Swapping residues in a minibinder for a Nitrospira ferritin-like protein

The starting design is a 70-residue, three-helix minibinder that lies against the helices of a ferritin-like domain-containing protein from Nitrospira. Its second and third helices supply most of the contact, helped by the first helix and the N-terminal loop.

Target sequence: MQVLRAKLPASSDEHAIRRRSQAYFACLGRAETVAHHFGQIAQLDSAVCAIMWCMQHSAVGGNSMIGRLVERIRQDEARHVSISRQHAFALGLSRDDYSRLGELVRGGLTRMLENVADSFEDIGIDAGLLFARIKRGAL

Starting binder sequence: MSLSPEELKEIIKEAAKELSPSQAELIDELIDYVEEEFGDDPSAIYSAYAVVFIILIVLLARNQIRKRSA

This is the structural model for those sequences.
């Protein structure tokens, strides 16, 4: 895993975060078909579920207000995964295309979050586990 | 009980008050961008707001660490 540039606590490059986040969201908005669009959303929802699970089981999740919010978001995203995936398949998205969309969506999210891997470690989230869970995705 | 996208947006904006002015501006800009890209897609916009929330939590964590280092 690539965390070399995060060895020093100079991790808050707000400009880089802005640029990478905007690029990622722009990529998500450019689906080939409506079926691909819902497949992208289902894969994003799945990745968000994985991240929320990690945050829930971290020091941040020990704060009762944040922990409850993270759990609620995770539950909502899990329902959204099922709905979006079902819709994508009903519109004709193939299983292979769904998997390919997952590689794109989860890879992009991982690249966006890699430069703050040390920040995740500082709040008690194993960055290696986090990125592995993002890449697997929940189905 | 599901959160609506508007409820999640309001939670993000309230939590962003604990950020520095430049970090809060970043969060506001990301919210605006999300709304521009996904404003007419209720399922997509919720997940996009969730990514902004993740960024917010990362920023809050860094601020907590800076406080301990000062």
């Amino acid at each position: 895993m690539q965390v070399l540039r995060a060895k020093l606590p100079a991790s808050s490059d707000e400009h880089a975060i802005r640029r990478r986040s905007q690029a990622y969201f722009a990529c998500l908005g450019r689906a080939e078909t409506v079926a691909h669009h819902f497949g992208q959303i289902a894969q994003l929802d799945s990745a968000v579920c994985a991240i929320m699970w990690c945050m829930q089981h971290s020091a941040v999740g020990g704060n009762s207000m944040i922990g409850r919010l993270v759990e609620r978001i995770r539950q909502d995203e899990a329902r959204h995964v099922s709905i979006s995936r079902q819709h994508a398949f009903a519109l004709g998205l193939s299983r292979d295309d769904y998997s390919r969309l997952g590689e794109l969506v989860r890879g992009g999210l991982t690249r966006m979050l890699e430069n703050v891997a040390d920040s995740f470690e500082d709040i008690g989230i194993d960055a290696g586990l986090l990125f592995a869970r993002i890449k697997r995705g929940a189905l | 009980m599901s959160l609506s996208p508007e409820e999640l947006k309001e939670i993000i904006k309230e939590a962003a008050k604990e950020l520095s002015p430049s970090q809060a501006e970043l969060i506001d800009e990301l919210i605006d961008y999300v709304e521009e890209e996904f404003g007419d897609d209720p399922s997509a916009i919720y997940s996009a707001y969730a990514v902004v929330f993740i960024i917010l939590i990362v920023l809050l964590a860094r601020n907590q660490i800076r406080k301990r280092s000062a």

The binder's second helix runs past target Glu14, Arg18 and Phe25. Its third crosses a polar patch around target Asp45, Asp76 and Glu77, then a hydrophobic surface around target Val48, Ile51 and Met52. All structures and changes in binding here come from computation, not measurement. Each step makes swaps in the best binder so far, called the reference.

Is Leu8Ala + Ile11Met + Tyr46Arg predicted to favour binding or disfavour it? It disfavours it, and the reference stays. In the first helix, Leu8 and Ile11 rest on target Ile73 and Leu69. In the third, Tyr46 hydrogen-bonds to target Asp76 and lies against Glu77 and His80. The variant cannot be placed reliably, so its contacts are unknown, and no single swap can be blamed.

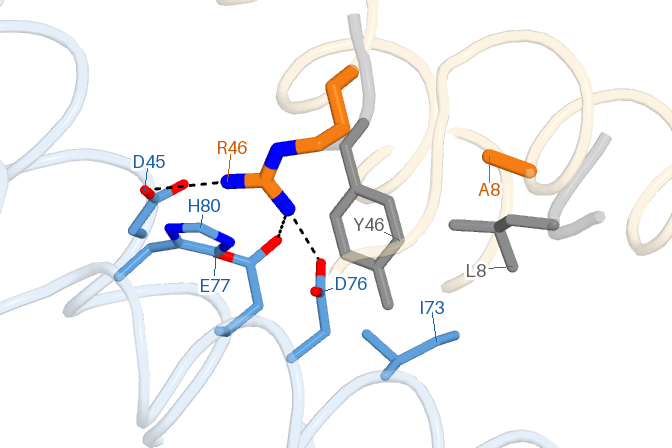
Tyr46Arg and Leu8Ala, with old side chains gray, new ones orange, and target residues, including Ile73, Asp76 and His80, blue. Throughout, dashed lines are the polar contacts of just the one model drawn; the description keeps to bonds found in a majority of the models.

Is Glu37Asp + Ser47Asn + Ala61Thr a predicted gain, loss or wash? A loss, so the set is dropped. Second-helix Glu37 only grazes target Gly29. In the third helix, Ala61 touches target Ile123, while Ser47 sits against target Leu44 and hydrogen-bonds to Asp45 and Glu77. Asparagine may fit poorly in the serine's place, but with three swaps and no dependable model of the complex, that is a guess.

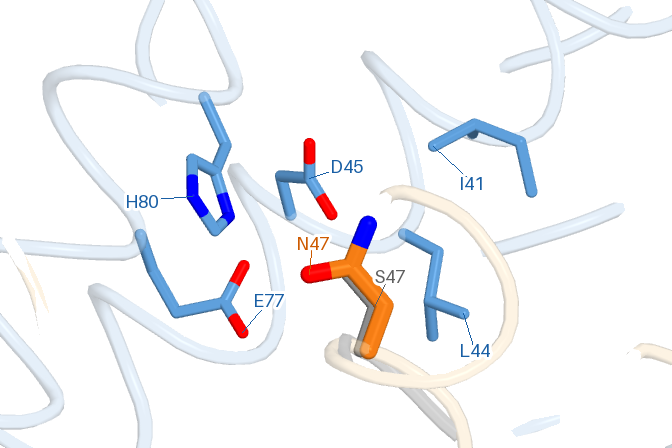
Ser47Asn, laid onto the earlier design's pose, near target Leu44, Asp45 and Glu77.

What does Ile54Asn do to how well the binder recognises the target? Predicted recognition suffers, and isoleucine stays. This third-helix residue nestles against target Ile51 and Met52. The variant finds no convincing placement, probably because a polar amide is costly to bury among hydrophobic side chains that cannot replace its hydrogen bonds to water.

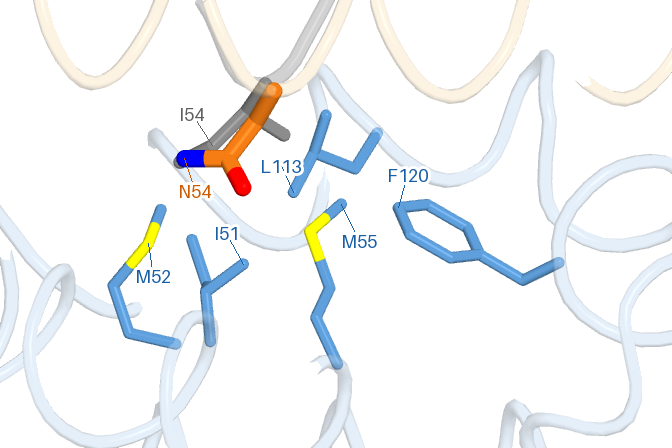
Ile54Asn beside target Ile51, Met52 and Met55.

How is predicted binding affected by Ala50Ser? It isn't, really, and the reference is unchanged. Third-helix Ala50 touches target Val48, whereas serine hydrogen-bonds to target Glu77. The new bond may only repay the cost of taking the hydroxyl out of water.

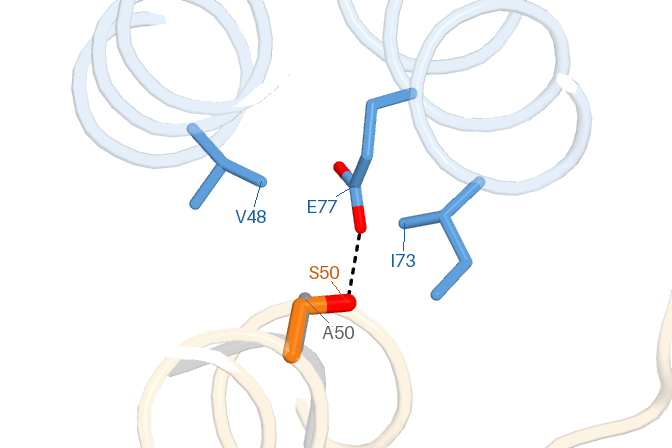
Ala50Ser with target Val48, Ile73 and Glu77.

Does Ala70Ser favour or disfavour binding in the model? Neither, it seems, so alanine remains. This is the binder's last residue, and neither side chain keeps up any contact with the target, leaving the added hydroxyl little to influence.

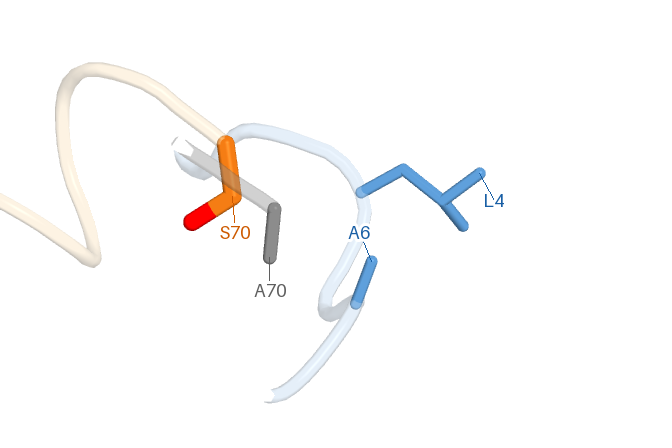
Ala70Ser with target Leu4 and Ala6.

A quick check on Tyr33Phe: gain, loss or wash? A predicted gain, and it becomes the reference. The second-helix tyrosine lies against target Gln22 and Phe25. Phenylalanine keeps both and adds target Ala26, while binder Val58 picks up target Ser119. Removing the hydroxyl plausibly lets the ring settle more closely onto a largely nonpolar patch.

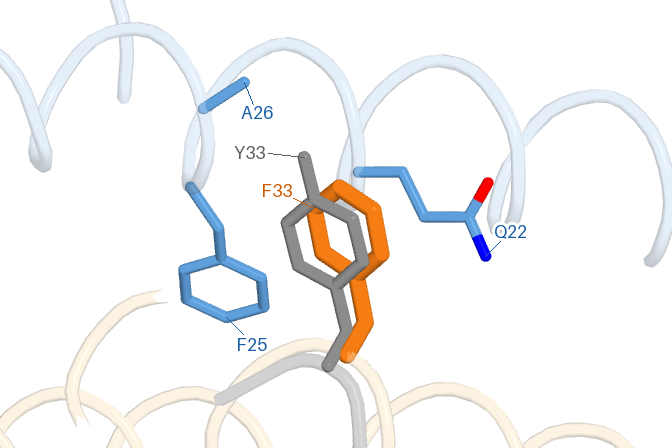
Tyr33Phe beside target Gln22, Phe25 and Ala26.

How does Met1Asn change recognition of the target? Predicted recognition improves, and the swap is carried forward. At the tip of the N-terminal loop, Met1 makes a backbone hydrogen bond to target Arg72, which asparagine merely brushes. Elsewhere, binder Phe53 gains contact with target Leu69, and binder Ile57 loses target Ile66. These mixed changes do not explain the improvement.

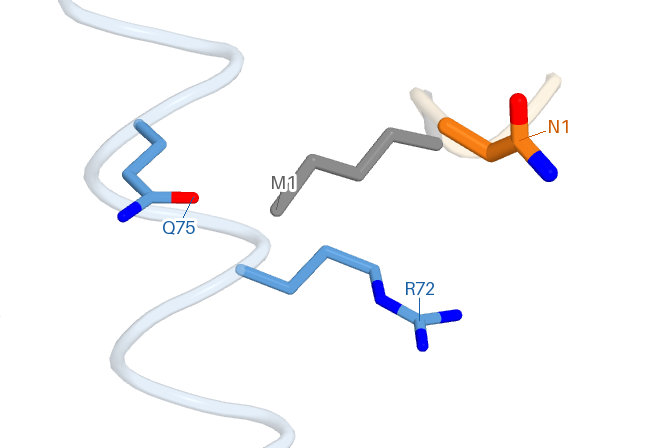
Met1Asn near target Arg72 and Gln75.

How does modelled binding respond to Ala50Phe? Very negatively, so alanine is kept. In the current reference, Ala50 sits just within reach of target Val48, Met52, Ile73 and Glu77. Phenylalanine presses on all of them and on target His80. Binder Val51 gains target Leu44, but binder Leu3 and Ile11 change partners, and binder Tyr46 loses its packing against target Asp76. The ring seems too large for the space, disturbing its neighbours even as it adds contacts.

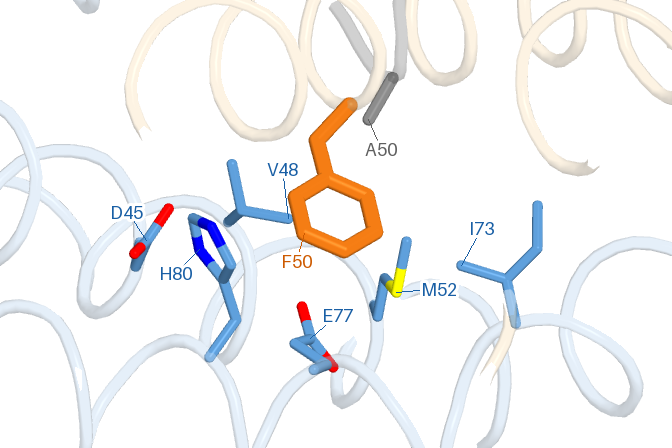
Ala50Phe among target Val48, Met52, Ile73, Glu77 and His80.

Is Leu8Glu expected to favour binding or disfavour it? It disfavours it and is discarded. First-helix Leu8 covers target Ile73, whereas glutamate brings a negative charge close to target Glu77. Repulsion and lost hydrophobic contact are the likely costs, and closer contact between binder Ala50 and target Val48 does not make up for them.

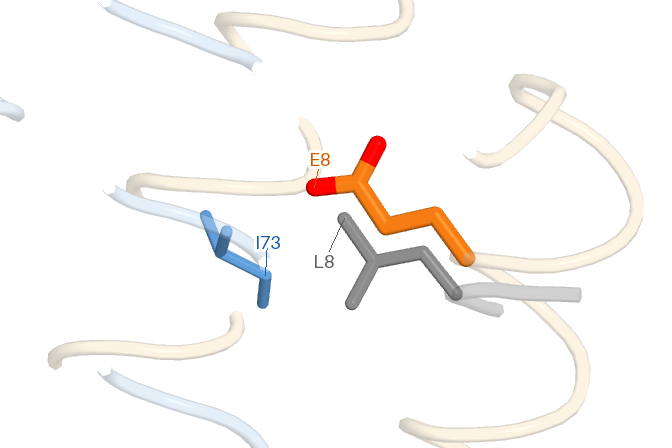
Leu8Glu beside target Ile73.

Does Ala44Met come out as a gain, a loss or a wash? A computed gain, giving a new reference. Near the start of the third helix, alanine reaches only target Ile41, while methionine also reaches target Leu28 and His37. Its long, flexible, nonpolar chain appears to fill unused space. Farther off, binder Leu26 and Ile57 gain contact with target Glu14 and Ile66, respectively.

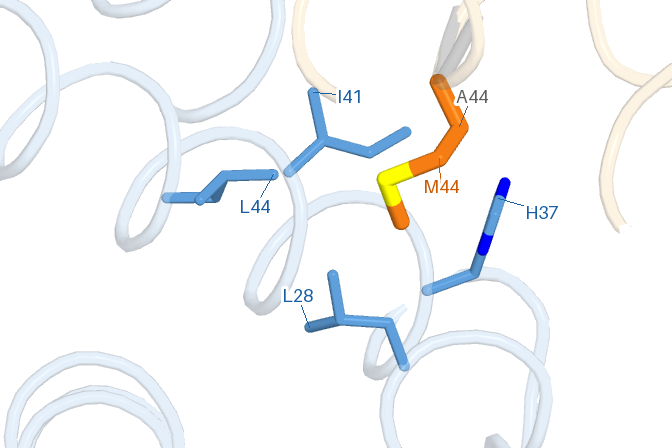
Ala44Met with target Leu28, His37 and Ile41.

What is the effect of Phe38His on recognition? It looks essentially the same in the prediction, and phenylalanine stays. Second-helix Phe38 lies over target Phe25, Leu28 and Gly29. Histidine keeps the Leu28 contact and hydrogen-bonds to the backbone of target Phe25, while binder Glu37 gains target Ala26. The new interactions may roughly offset the lost packing.

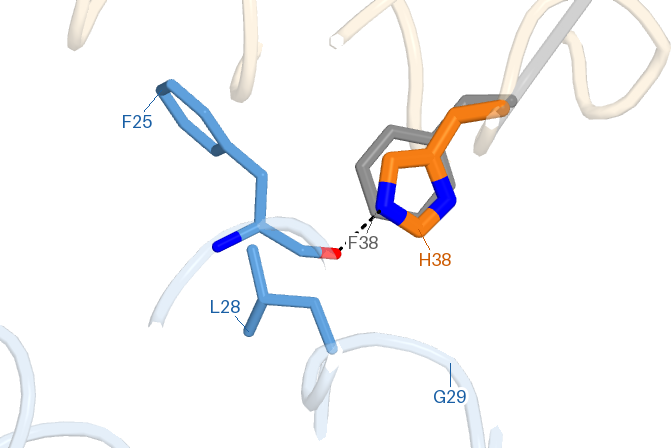
Phe38His beside target Phe25, Leu28 and Gly29.

How is computed binding affected by Gln23Asn + Leu26His + Ala50Asn? Very negatively, and none of the swaps is kept. In the second helix, Gln23 skims target Glu14, and Leu26 leans on target Glu14, Ile17 and Arg18. Binder Ala50 lightly touches its neighbours around target Val48. Losing the nonpolar leucine or crowding position 50 could each hurt, but the variant has no trustworthy placement and the effects cannot be separated.

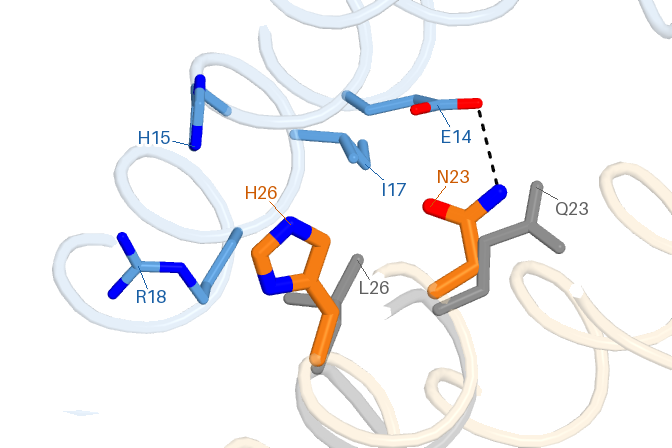
Leu26His and Gln23Asn near target Glu14, Ile17 and Arg18.

Does Leu30Tyr + Phe33Trp + Ile65Thr favour or disfavour predicted binding? It disfavours it, so the reference holds. In the second helix, Tyr30 adds target Arg18 and Gln22 to leucine's contact with Ser21, but Trp33 gives up target Ala26. In the third, Thr65 hardly reaches target Asp122, where isoleucine rested. The hydrogen bond to target Glu14 passes from binder Ser22 to Gln23, and binder Leu26 and Phe38 lose target Ile17 and Gly29. The larger rings may displace the second helix, though no swap is tested alone.

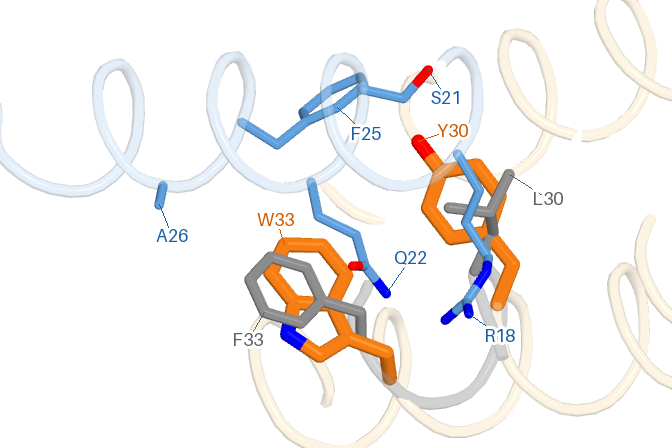
Leu30Tyr and Phe33Trp with target Arg18, Ser21, Gln22, Phe25 and Ala26.

Gain, loss or wash for Met44Lys? A large predicted loss, and methionine stays. Lysine still touches target His37 and Ile41, and it hydrogen-bonds to target Gln40 and the backbone of Leu28. However, methionine's packing against Leu28 disappears, as does the hydrogen bond from binder Asp41 to target His37. The new bonds probably cannot pay for those losses and for a charge in a partly hydrophobic site.

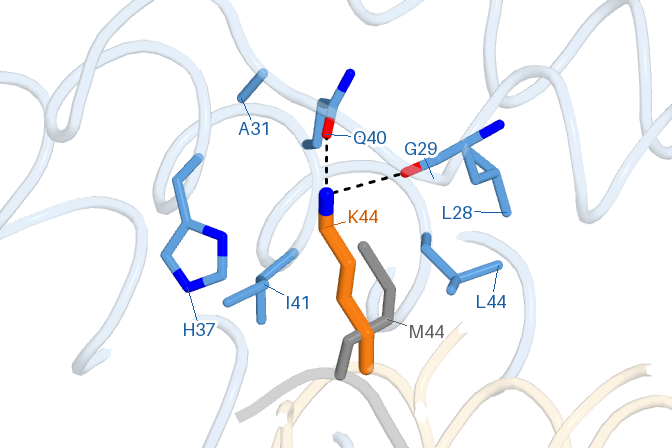
Met44Lys among target Leu28, His37, Gln40 and Ile41.

How well does the binder recognise the target after Ile57Val? About as well as before, by prediction, so the reference stands. Third-helix Ile57 touches target Met55 and Ile66. Valine keeps both and also meets target Val60, suggesting that isoleucine's extra carbon is dispensable.

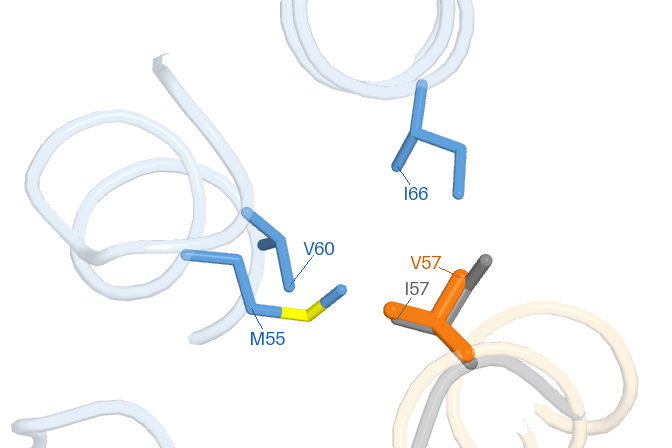
Ile57Val beside target Met55, Val60 and Ile66.

How does Ser2Glu + Glu29Asp + Ile57Ala affect predicted binding? Positively, and all three enter the reference. In the N-terminal loop, Ser2 hydrogen-bonds to target Arg79. Glutamate makes this a salt bridge and adds a hydrogen bond to target His80, despite lying against the like-charged target Asp76. Second-helix Asp29 preserves the salt bridge to target Arg18. Binder Ala57 largely withdraws from target Met55 and Ile66, and binder Ile65 loses target Asp122, but binder Ile54 gains target Val48 and binder Val58 gains target Met55 and Ile123. The polar links, the repacking or both could be responsible.

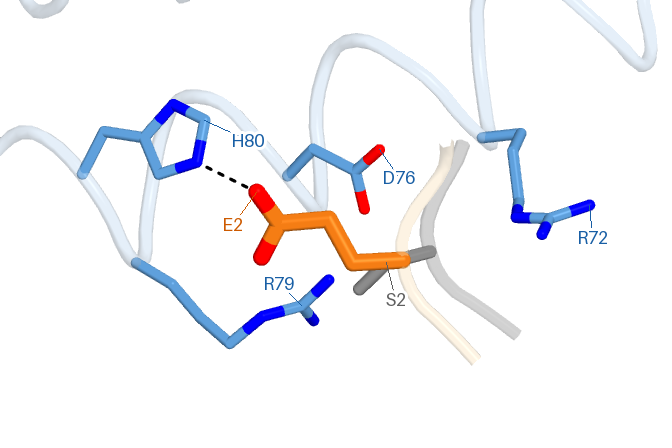
Ser2Glu with target Arg72, Asp76, Arg79 and His80.

Is binding predicted to be favoured or disfavoured by Arg68Ala? Neither, it seems, and arginine remains. Position 68 lies late in the binder's third helix, where neither side chain has a lasting partner on the target.

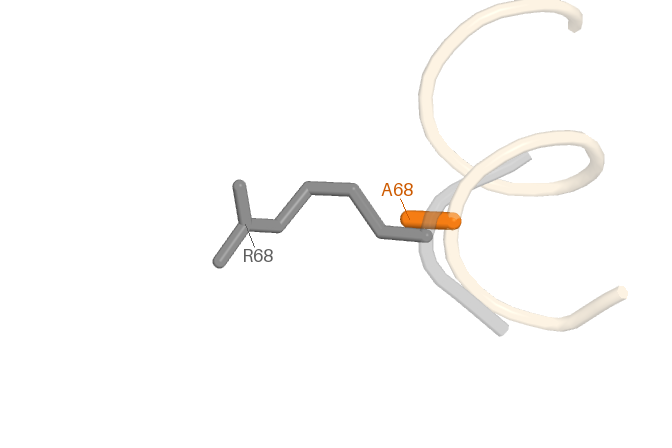
Arg68Ala, with no target residue close enough to be drawn.

Is Ser22Lys a gain, a loss or a wash in the model? A wash, and it is not adopted. Second-helix Ser22 hydrogen-bonds to target Glu14, which lysine scarcely touches despite its opposite charge. Binder Asp29 gains packing against target Arg18. Either that compensates, or the serine's bond contributes little.

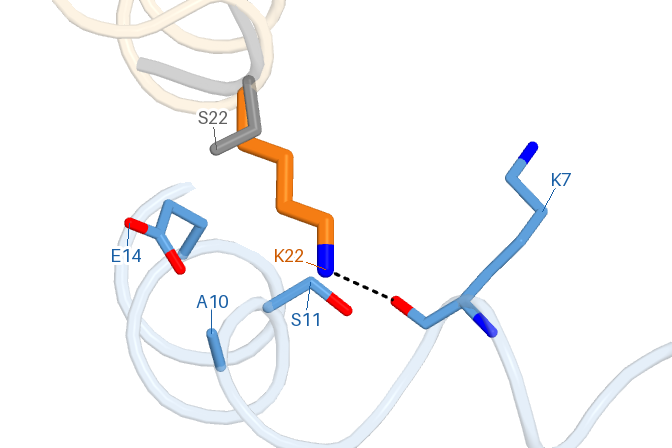
Ser22Lys near target Lys7, Ser11 and Glu14.

The best design carries Met1Asn + Ser2Glu + Glu29Asp + Tyr33Phe + Ala44Met + Ile57Ala. It is predicted to bind far better than the starting design, and its interface is modelled with confidence.

Final binder sequence: NELSPEELKEIIKEAAKELSPSQAELIDDLIDFVEEEFGDDPSMIYSAYAVVFIILAVLLARNQIRKRSA

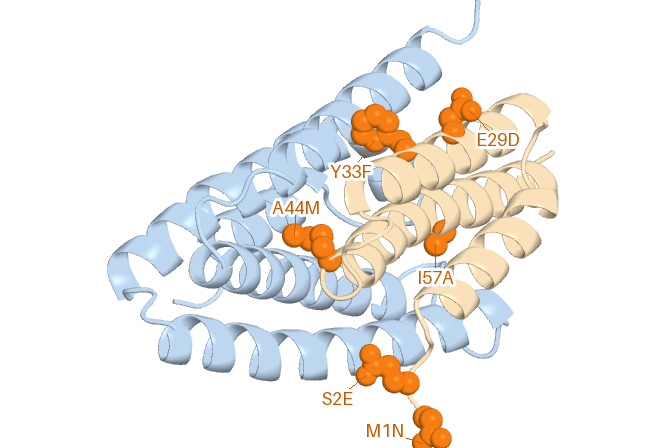
The whole final complex, with the target pale blue, the binder pale orange and side chains that differ from the start as orange spheres.

The predictions favour a binder with a closely fitted hydrophobic face. Binder Phe33, Val34 and Phe38 gather around target Phe25, binder Ile54 and Val58 cover the surface around target Met52 and Met55, and binder Leu8, Ile11 and Phe53 meet target Leu69 and Ile73. Single swaps support phenylalanine over tyrosine at binder position 33, a long nonpolar side chain at 44, hydrophobic residues at 8 and 54, and something as small as alanine or serine at 50.

Around that face, the favoured design pairs acidic residues at binder positions 2 and 29 with target Arg79 and Arg18, and keeps binder Tyr46 and Ser47 bonded to target Asp76 and Asp45, although none of these positions is tested alone. Binder position 57 tolerates a smaller side chain, 38 accepts histidine, and the swaps at 22, 68 and 70 matter little. The predictions argue against bulk at 50, a negative charge at 8, a positive charge at 44 and a polar amide at 54, and against assuming that an extra hydrogen bond will repay lost hydrophobic fit.